Mutating a nanobody against an unannotated Actinomycetes protein

The target is an unannotated protein from an Actinomycetes bacterium: MEPLRWALMEASSLNIHQVSFTSSLANTAIDAAERELHVRYGPFAELPGLEASTFEPPTGVFLVATNSLGVVGGVGVRGITPHIGEVKRLWVHDEARRQGVASSLMSAVEEASCDLGFSMLVLETGPLQPEAVSLYHSLGFDQVDELPVSVSTHHEAIRFTKQIRA

The starting nanobody, numbered sequentially along its chain: QVQLQESGGGLVQAGGSLRLSCAAAGRTDDIALMGWFRQAPGKEREFVGTMRLSNGNTYYADSVKGRFIISRDNAKNTVYLQMNSLKPEDTAVYYCAAMDVSNFAKNEYNYWGQGTQVTVSS

Backbone model:
């Protein structure tokens, strides 16, 4: 594939936009993210419950990535304080991997978080998600021992923070 | 405690305008959002719009975008709802609501005014 043709196809095919957390598009992405977590950590792993109202403006947002094949990724942010947002449920479809979808979703959610008025993002991931750990480092997140706010108490969690424009 | 008092409601012809005011009194330093809800007879209370007080950013329900504008006067601890191009379906009791910092993670408004009636005649 020629670099120019690939870039034009990717630019014209990927759309990242806000949706309601309860929409069918969001449900597709959230369900896929949770199935992947259960594959990695077991079918009985307890996943934190997500309250839909916390992923709606003005205290949060949920984004989906779509192309001609449908929903290929998603990510949300919810406010923990008026200044700190927590990133949740980053997911990219297997067939859309290695095409910059995760980086595009993270860039979009950072921009949306700045617009919502957050100055810091926090997140947790697990030891069985090494590709997520690598991604967050590459995007300028700092790994920390403890978050400045309480979001969950999973003792094996790998924690990241990032100061963003605000 | 925070007390909220709405004013400015009334009767207006379709296509007209009204401005509602919400004055906040008490311990207002920890309020993160101030906004507006409305409830028509026999319907659920619905979100209209809100302002994030730290930066002045505003957010609106789709049904009022482009017609309603939230603004504030920090000297008077007052938030306004300018309602333009009013329609009969905007008829409702309008409530001012505020959310303090401790309720931000739950997205719960915990202070409410008593409401002011807006009636839009066709």

All structures and effects here come from computing and comparing predicted interfaces, and none is measured.

Round 1 is Arg52→His in CDR2, and with it the complex is predicted to be more stable. The arginine hydrogen bonds to the target backbone at Pro58, Pro82 and Leu116 and lies against Leu116 and Gly117. The shorter histidine concentrates on target Pro82, bonding to its backbone and resting against it. Binder Asn57 loses its bond to target Asp115, but Asn107 in CDR3 gains bonds to the target backbone at Glu56 and Pro57, so the compact ring may let CDR3 settle more closely. His52 goes into the template, the design on which each new mutation is made.

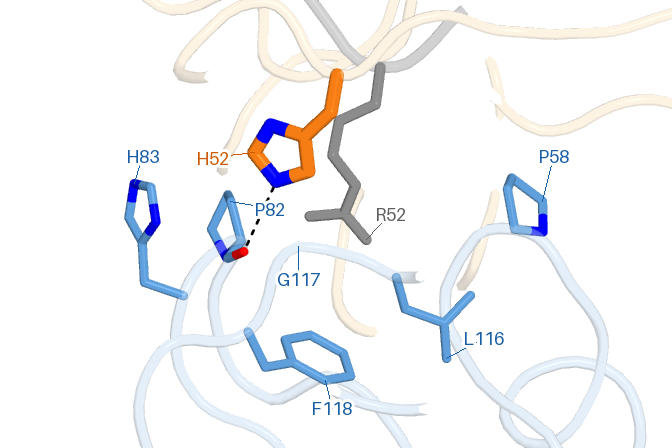
Arg52→His, with the old side chain gray, the new one orange and target residues, including Pro58, Pro82 and Leu116, blue. The close-ups each come from a single predicted structure, whose polar contacts are dashed; the text goes by what most predictions agree on, which may be fewer bonds.

Round 2 brings Ala32→Met in CDR1, and predicted affinity falls sharply. Both side chains touch target Pro82, so the extra length finds no new partner. Binder Asn57 and Tyr59 pick up bonds to the backbone of target Asp115, while binder Asn107 loses those to target Glu56 and Pro57. The added bulk probably tips the nanobody toward CDR2 at the expense of CDR3.

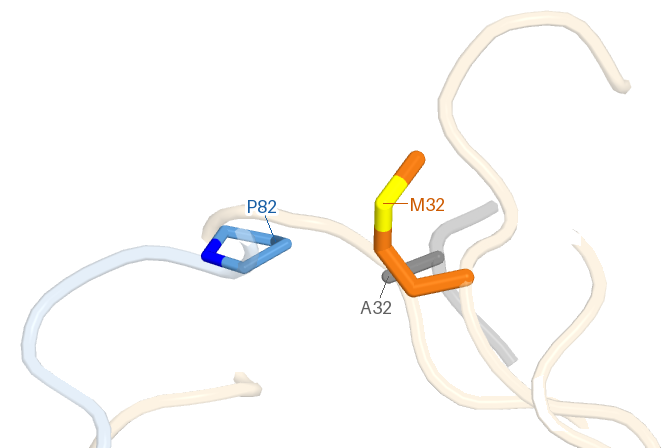
Ala32→Met beside target Pro82.

In round 3, Asn107→Arg in CDR3 gives much looser modelled binding than the template. The asparagine bonds to the target backbone at Ser53, Glu56 and Pro57, and also to Thr59. Arginine merely leans on target Thr54 and Thr59, and new bonds from CDR2 to target Asp115 do not compensate. A short amide both donates and accepts hydrogen bonds, which seems to suit this stretch better than a long, charged donor.

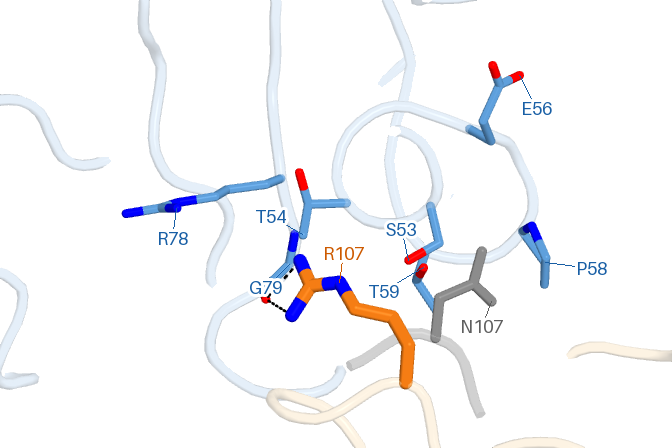
Asn107→Arg among target residues including Ser53, Thr54, Glu56 and Thr59.

If the binder takes Phe104→Leu in CDR3, as in round 4, the complex is expected to be far less stable. The phenyl ring spans target Thr59, Gly79, Thr81, Pro82 and Phe118. With leucine the nanobody cannot be placed reliably, so there are no new contacts to interpret, but hydrophobicity alone appears insufficient here.

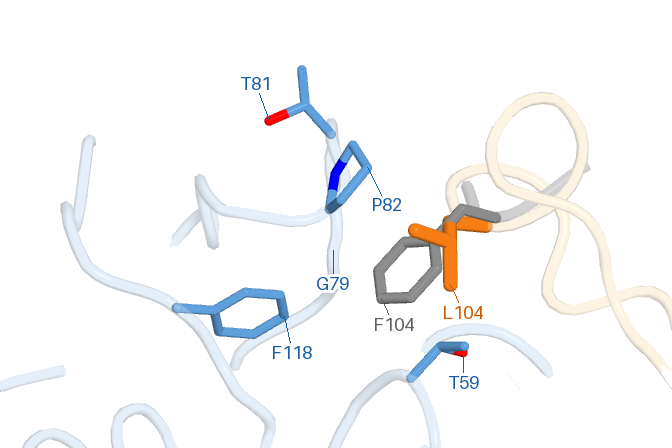
Phe104→Leu with target Thr59, Gly79, Thr81, Pro82 and Phe118.

Round 5 is Tyr59→Leu in CDR2, and predicted affinity improves. The tyrosine lies against target Pro57, whereas leucine meets Pro58, which binder Leu33 and Thr50 already touch. A branched aliphatic side chain plausibly fills out the nonpolar cluster around that proline ring. Leu59 joins His52 in the template.

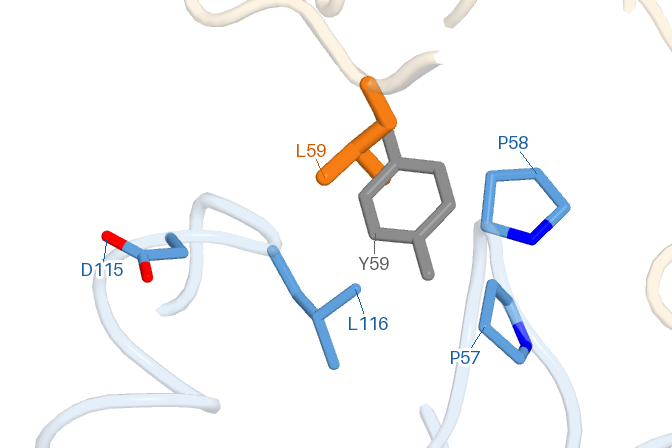
Tyr59→Leu near target Pro57, Pro58, Asp115 and Leu116.

Compared with this template, Leu33→Phe in CDR1, in round 6, produces far weaker computed binding. Leucine sits against target Pro58, and the mutant has no dependable binding orientation. The ring may be too large for the space beside the proline, though no contacts are available to show it.

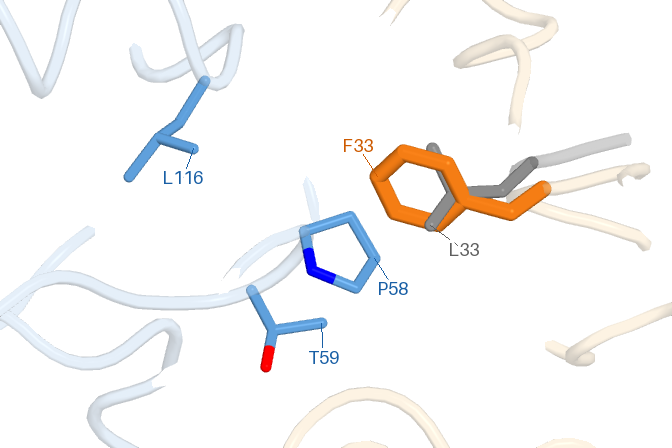
Leu33→Phe with target Pro58, Thr59 and Leu116.

With Phe104→Met in round 7, the complex is predicted to be much less stable. Methionine still reaches target Thr59, Thr81 and Pro82, but gives up Gly79 and Phe118. Binder Ala105 also leaves target Ile80, and binder His52 moves its backbone bond from target Pro82 to Leu116. A narrow, flexible chain apparently cannot cover this surface as a flat ring does.

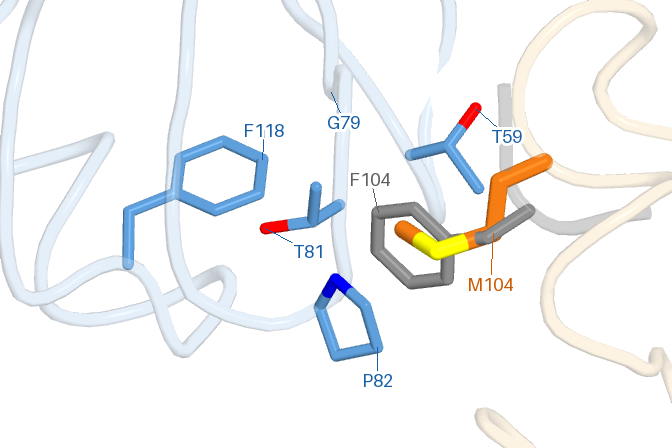
Phe104→Met with target Thr59, Gly79, Thr81, Pro82 and Phe118.

Round 8 introduces Asn107→Leu, and modelled affinity drops steeply. Leucine is close to asparagine in size, but its side chain cannot make the hydrogen bonds to target Ser53, Glu56, Pro57 and Thr59, and no trustworthy placement emerges. Together with the arginine result, this suggests the position needs both polarity and short reach.

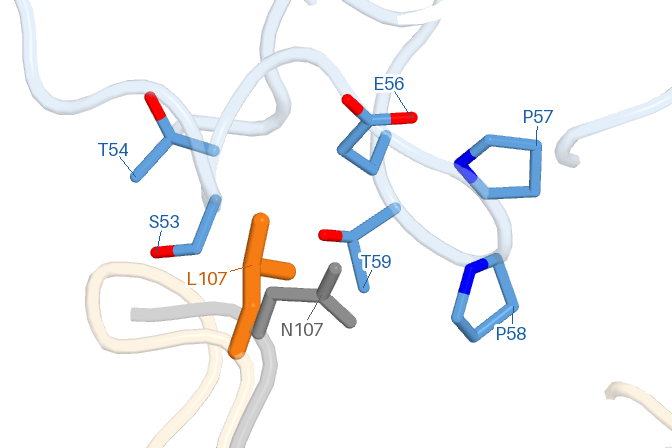
Asn107→Leu, laid onto the earlier design's pose, near target Ser53, Glu56, Pro57 and Thr59.

In round 9, Ser54→Phe in CDR2 gives about the same predicted binding as the template. Serine only grazes target His83, while phenylalanine rests on both Pro82 and His83, and binder Asn55 gains a bond to the backbone of target Gly117. The contacts do not explain why these additions bring no benefit. The template keeps serine.

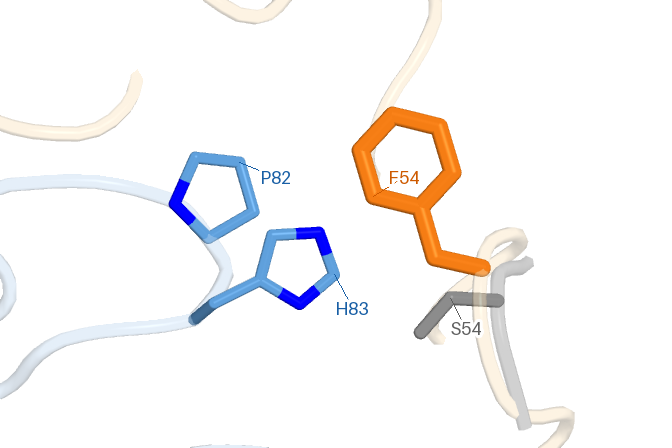
Ser54→Phe beside target Pro82 and His83.

When the binder acquires Tyr109→Phe in CDR3, in round 10, the complex is expected to be more stable. Either ring touches target Pro58, and removing the hydroxyl may allow a closer fit in nonpolar surroundings. Consistent with that, framework Phe47 now reaches the same proline, binder Ser54 bonds to target His83, and binder Asn55 bonds to the backbone of target Gly117. Phe109 is carried forward with His52 and Leu59.

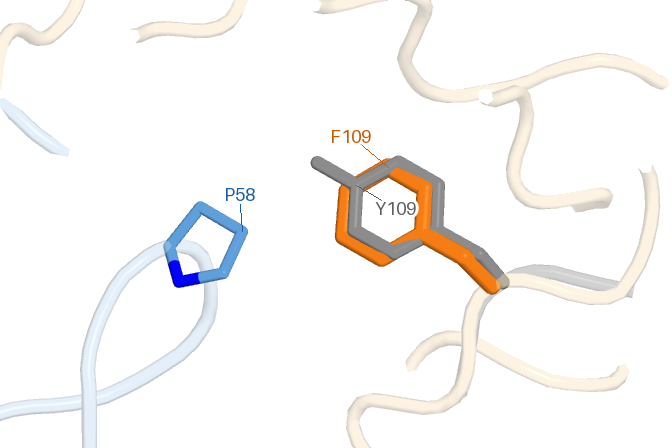
Tyr109→Phe beside target Pro58.

Round 11 is Phe104→Thr, and predicted affinity is far worse. The ring's broad contact with target Thr59, Gly79, Thr81, Pro82 and Phe118 is hard to replace with a small, partly polar side chain, and the mutant's position on the target is uncertain. Leucine, methionine and threonine all fall well short, which points to a need for aromatic size and shape.

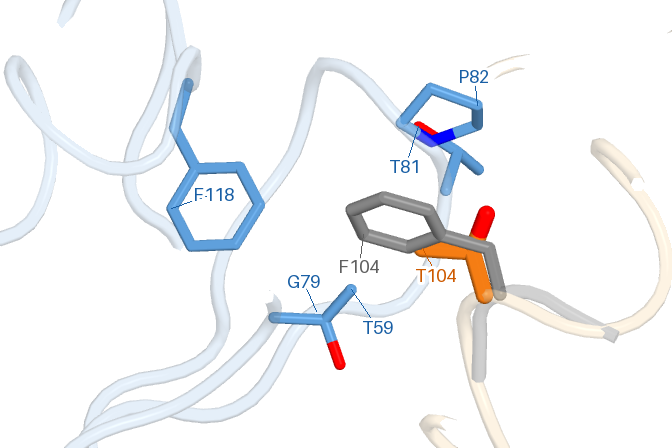
Phe104→Thr with target Thr59, Gly79, Thr81, Pro82 and Phe118.

In round 12, Ala105→Asp in CDR3 produces much looser computed binding than the template. Both residues touch target Ile80 and nothing else changes, so the contacts alone do not account for the loss. A likely cost is stripping water from a carboxylate held against a hydrophobic residue.

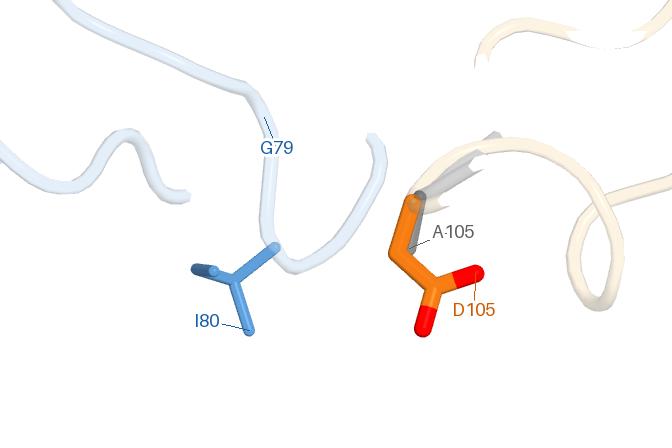
Ala105→Asp next to target Gly79 and Ile80.

Given Ala105→Ser in round 13, the modelled complex is far less stable. Where alanine meets target Ile80, serine holds no consistent contact, and the nanobody shifts. In CDR2, His52 comes away from target Pro82, and binder Ser54 and Asn55 lose their bonds to target His83 and Gly117. Since a neutral hydroxyl is costly too, the trouble here seems to be polarity more generally than charge.

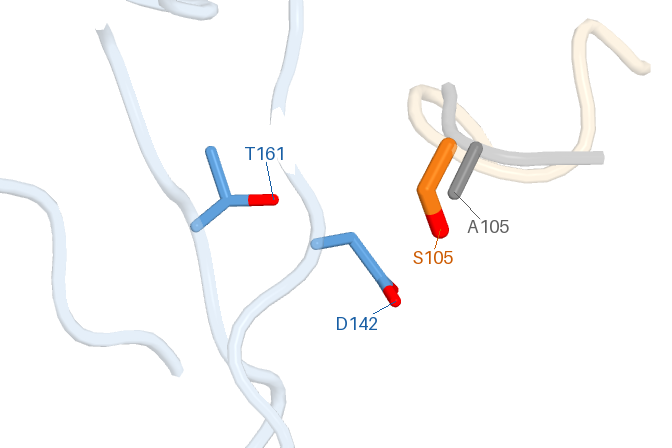
Ala105→Ser, with the old binder laid onto the new pose, near target Asp142 and Thr161.

Round 14 returns to Leu33→Phe, now on the template carrying Phe109, and predicted affinity again falls sharply. This time the ring can be placed, touching target Pro58 as leucine does. However, binder Ala32 and His52 no longer rest against target Pro82, and binder Ser54 loses its bond to target His83. Extra bulk at one proline appears to lever the nanobody off the other.

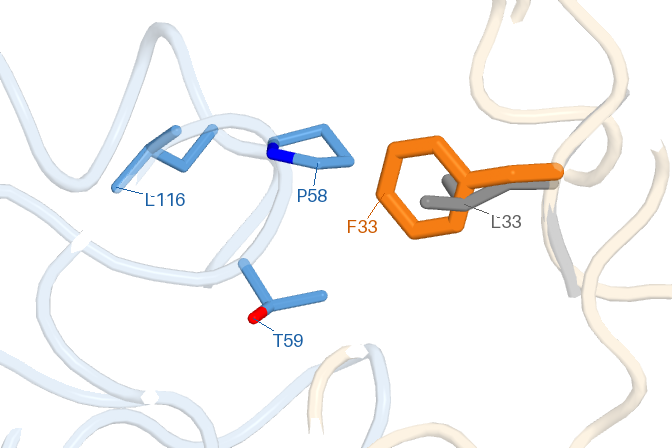
Leu33→Phe with target Pro58, Thr59 and Leu116.

In round 15, Thr50→Tyr in CDR2 gives looser predicted binding than the template. Both side chains contact target Pro58, but with tyrosine present binder Phe47 loses that proline. Binder His52 also abandons target Pro82 and bonds to the backbone at Pro58 and Leu116. The large ring probably crowds a cluster that is already full, and threonine stays.

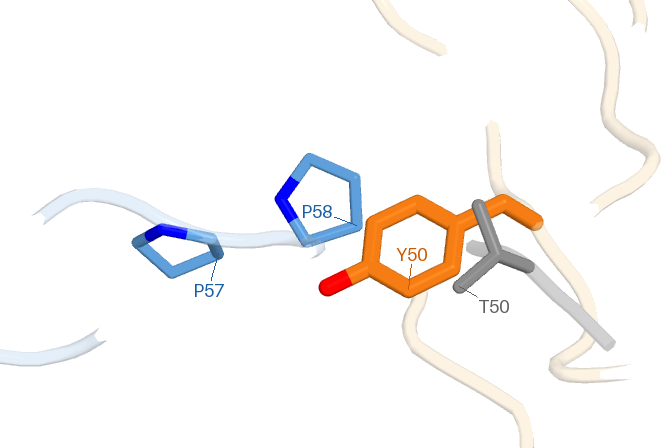
Thr50→Tyr beside target Pro57 and Pro58.

The best design overall carries Arg52→His, Tyr59→Leu and Tyr109→Phe, has a confidently modelled interface, and is predicted to bind far better than the starting nanobody: QVQLQESGGGLVQAGGSLRLSCAAAGRTDDIALMGWFRQAPGKEREFVGTMHLSNGNTLYADSVKGRFIISRDNAKNTVYLQMNSLKPEDTAVYYCAAMDVSNFAKNEFNYWGQGTQVTVSS

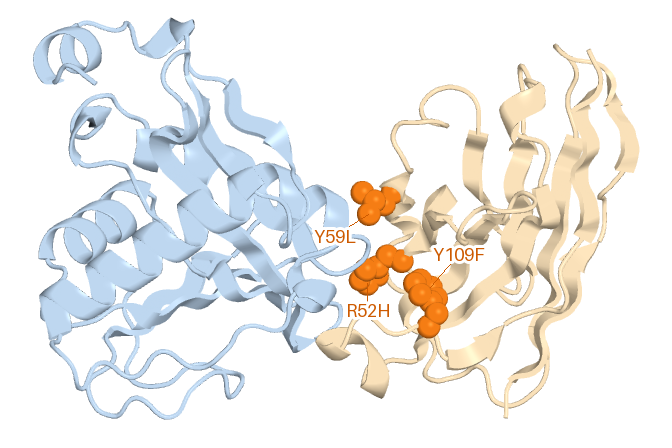
The whole final complex, with the target pale blue, the binder pale orange and the side chains from Arg52→His, Tyr59→Leu and Tyr109→Phe as orange spheres.

The predictions favor a binder that holds the target's loop prolines, Pro58 and Pro82, at the same time. Around Pro58 they prefer a snug, mostly nonpolar cluster of binder Leu33, Phe47, Thr50, Leu59 and Phe109. At target Pro82 they prefer a small Ala32 and a compact His52 that bonds to the backbone, while nearby binder position 54 accepts either serine or phenylalanine.

In CDR3 they favor an aromatic Phe104 bridging target Thr59, Pro82 and Phe118, a small nonpolar Ala105 against target Ile80, and the short amide of Asn107 bonding to the target backbone at Ser53, Glu56 and Pro57. They argue against added bulk at binder positions 32, 33 and 50, loss of the ring at 104, polarity at 105, and a long or nonpolar side chain at 107. New contacts at one proline are unlikely to help if they cost the binder its hold on the other.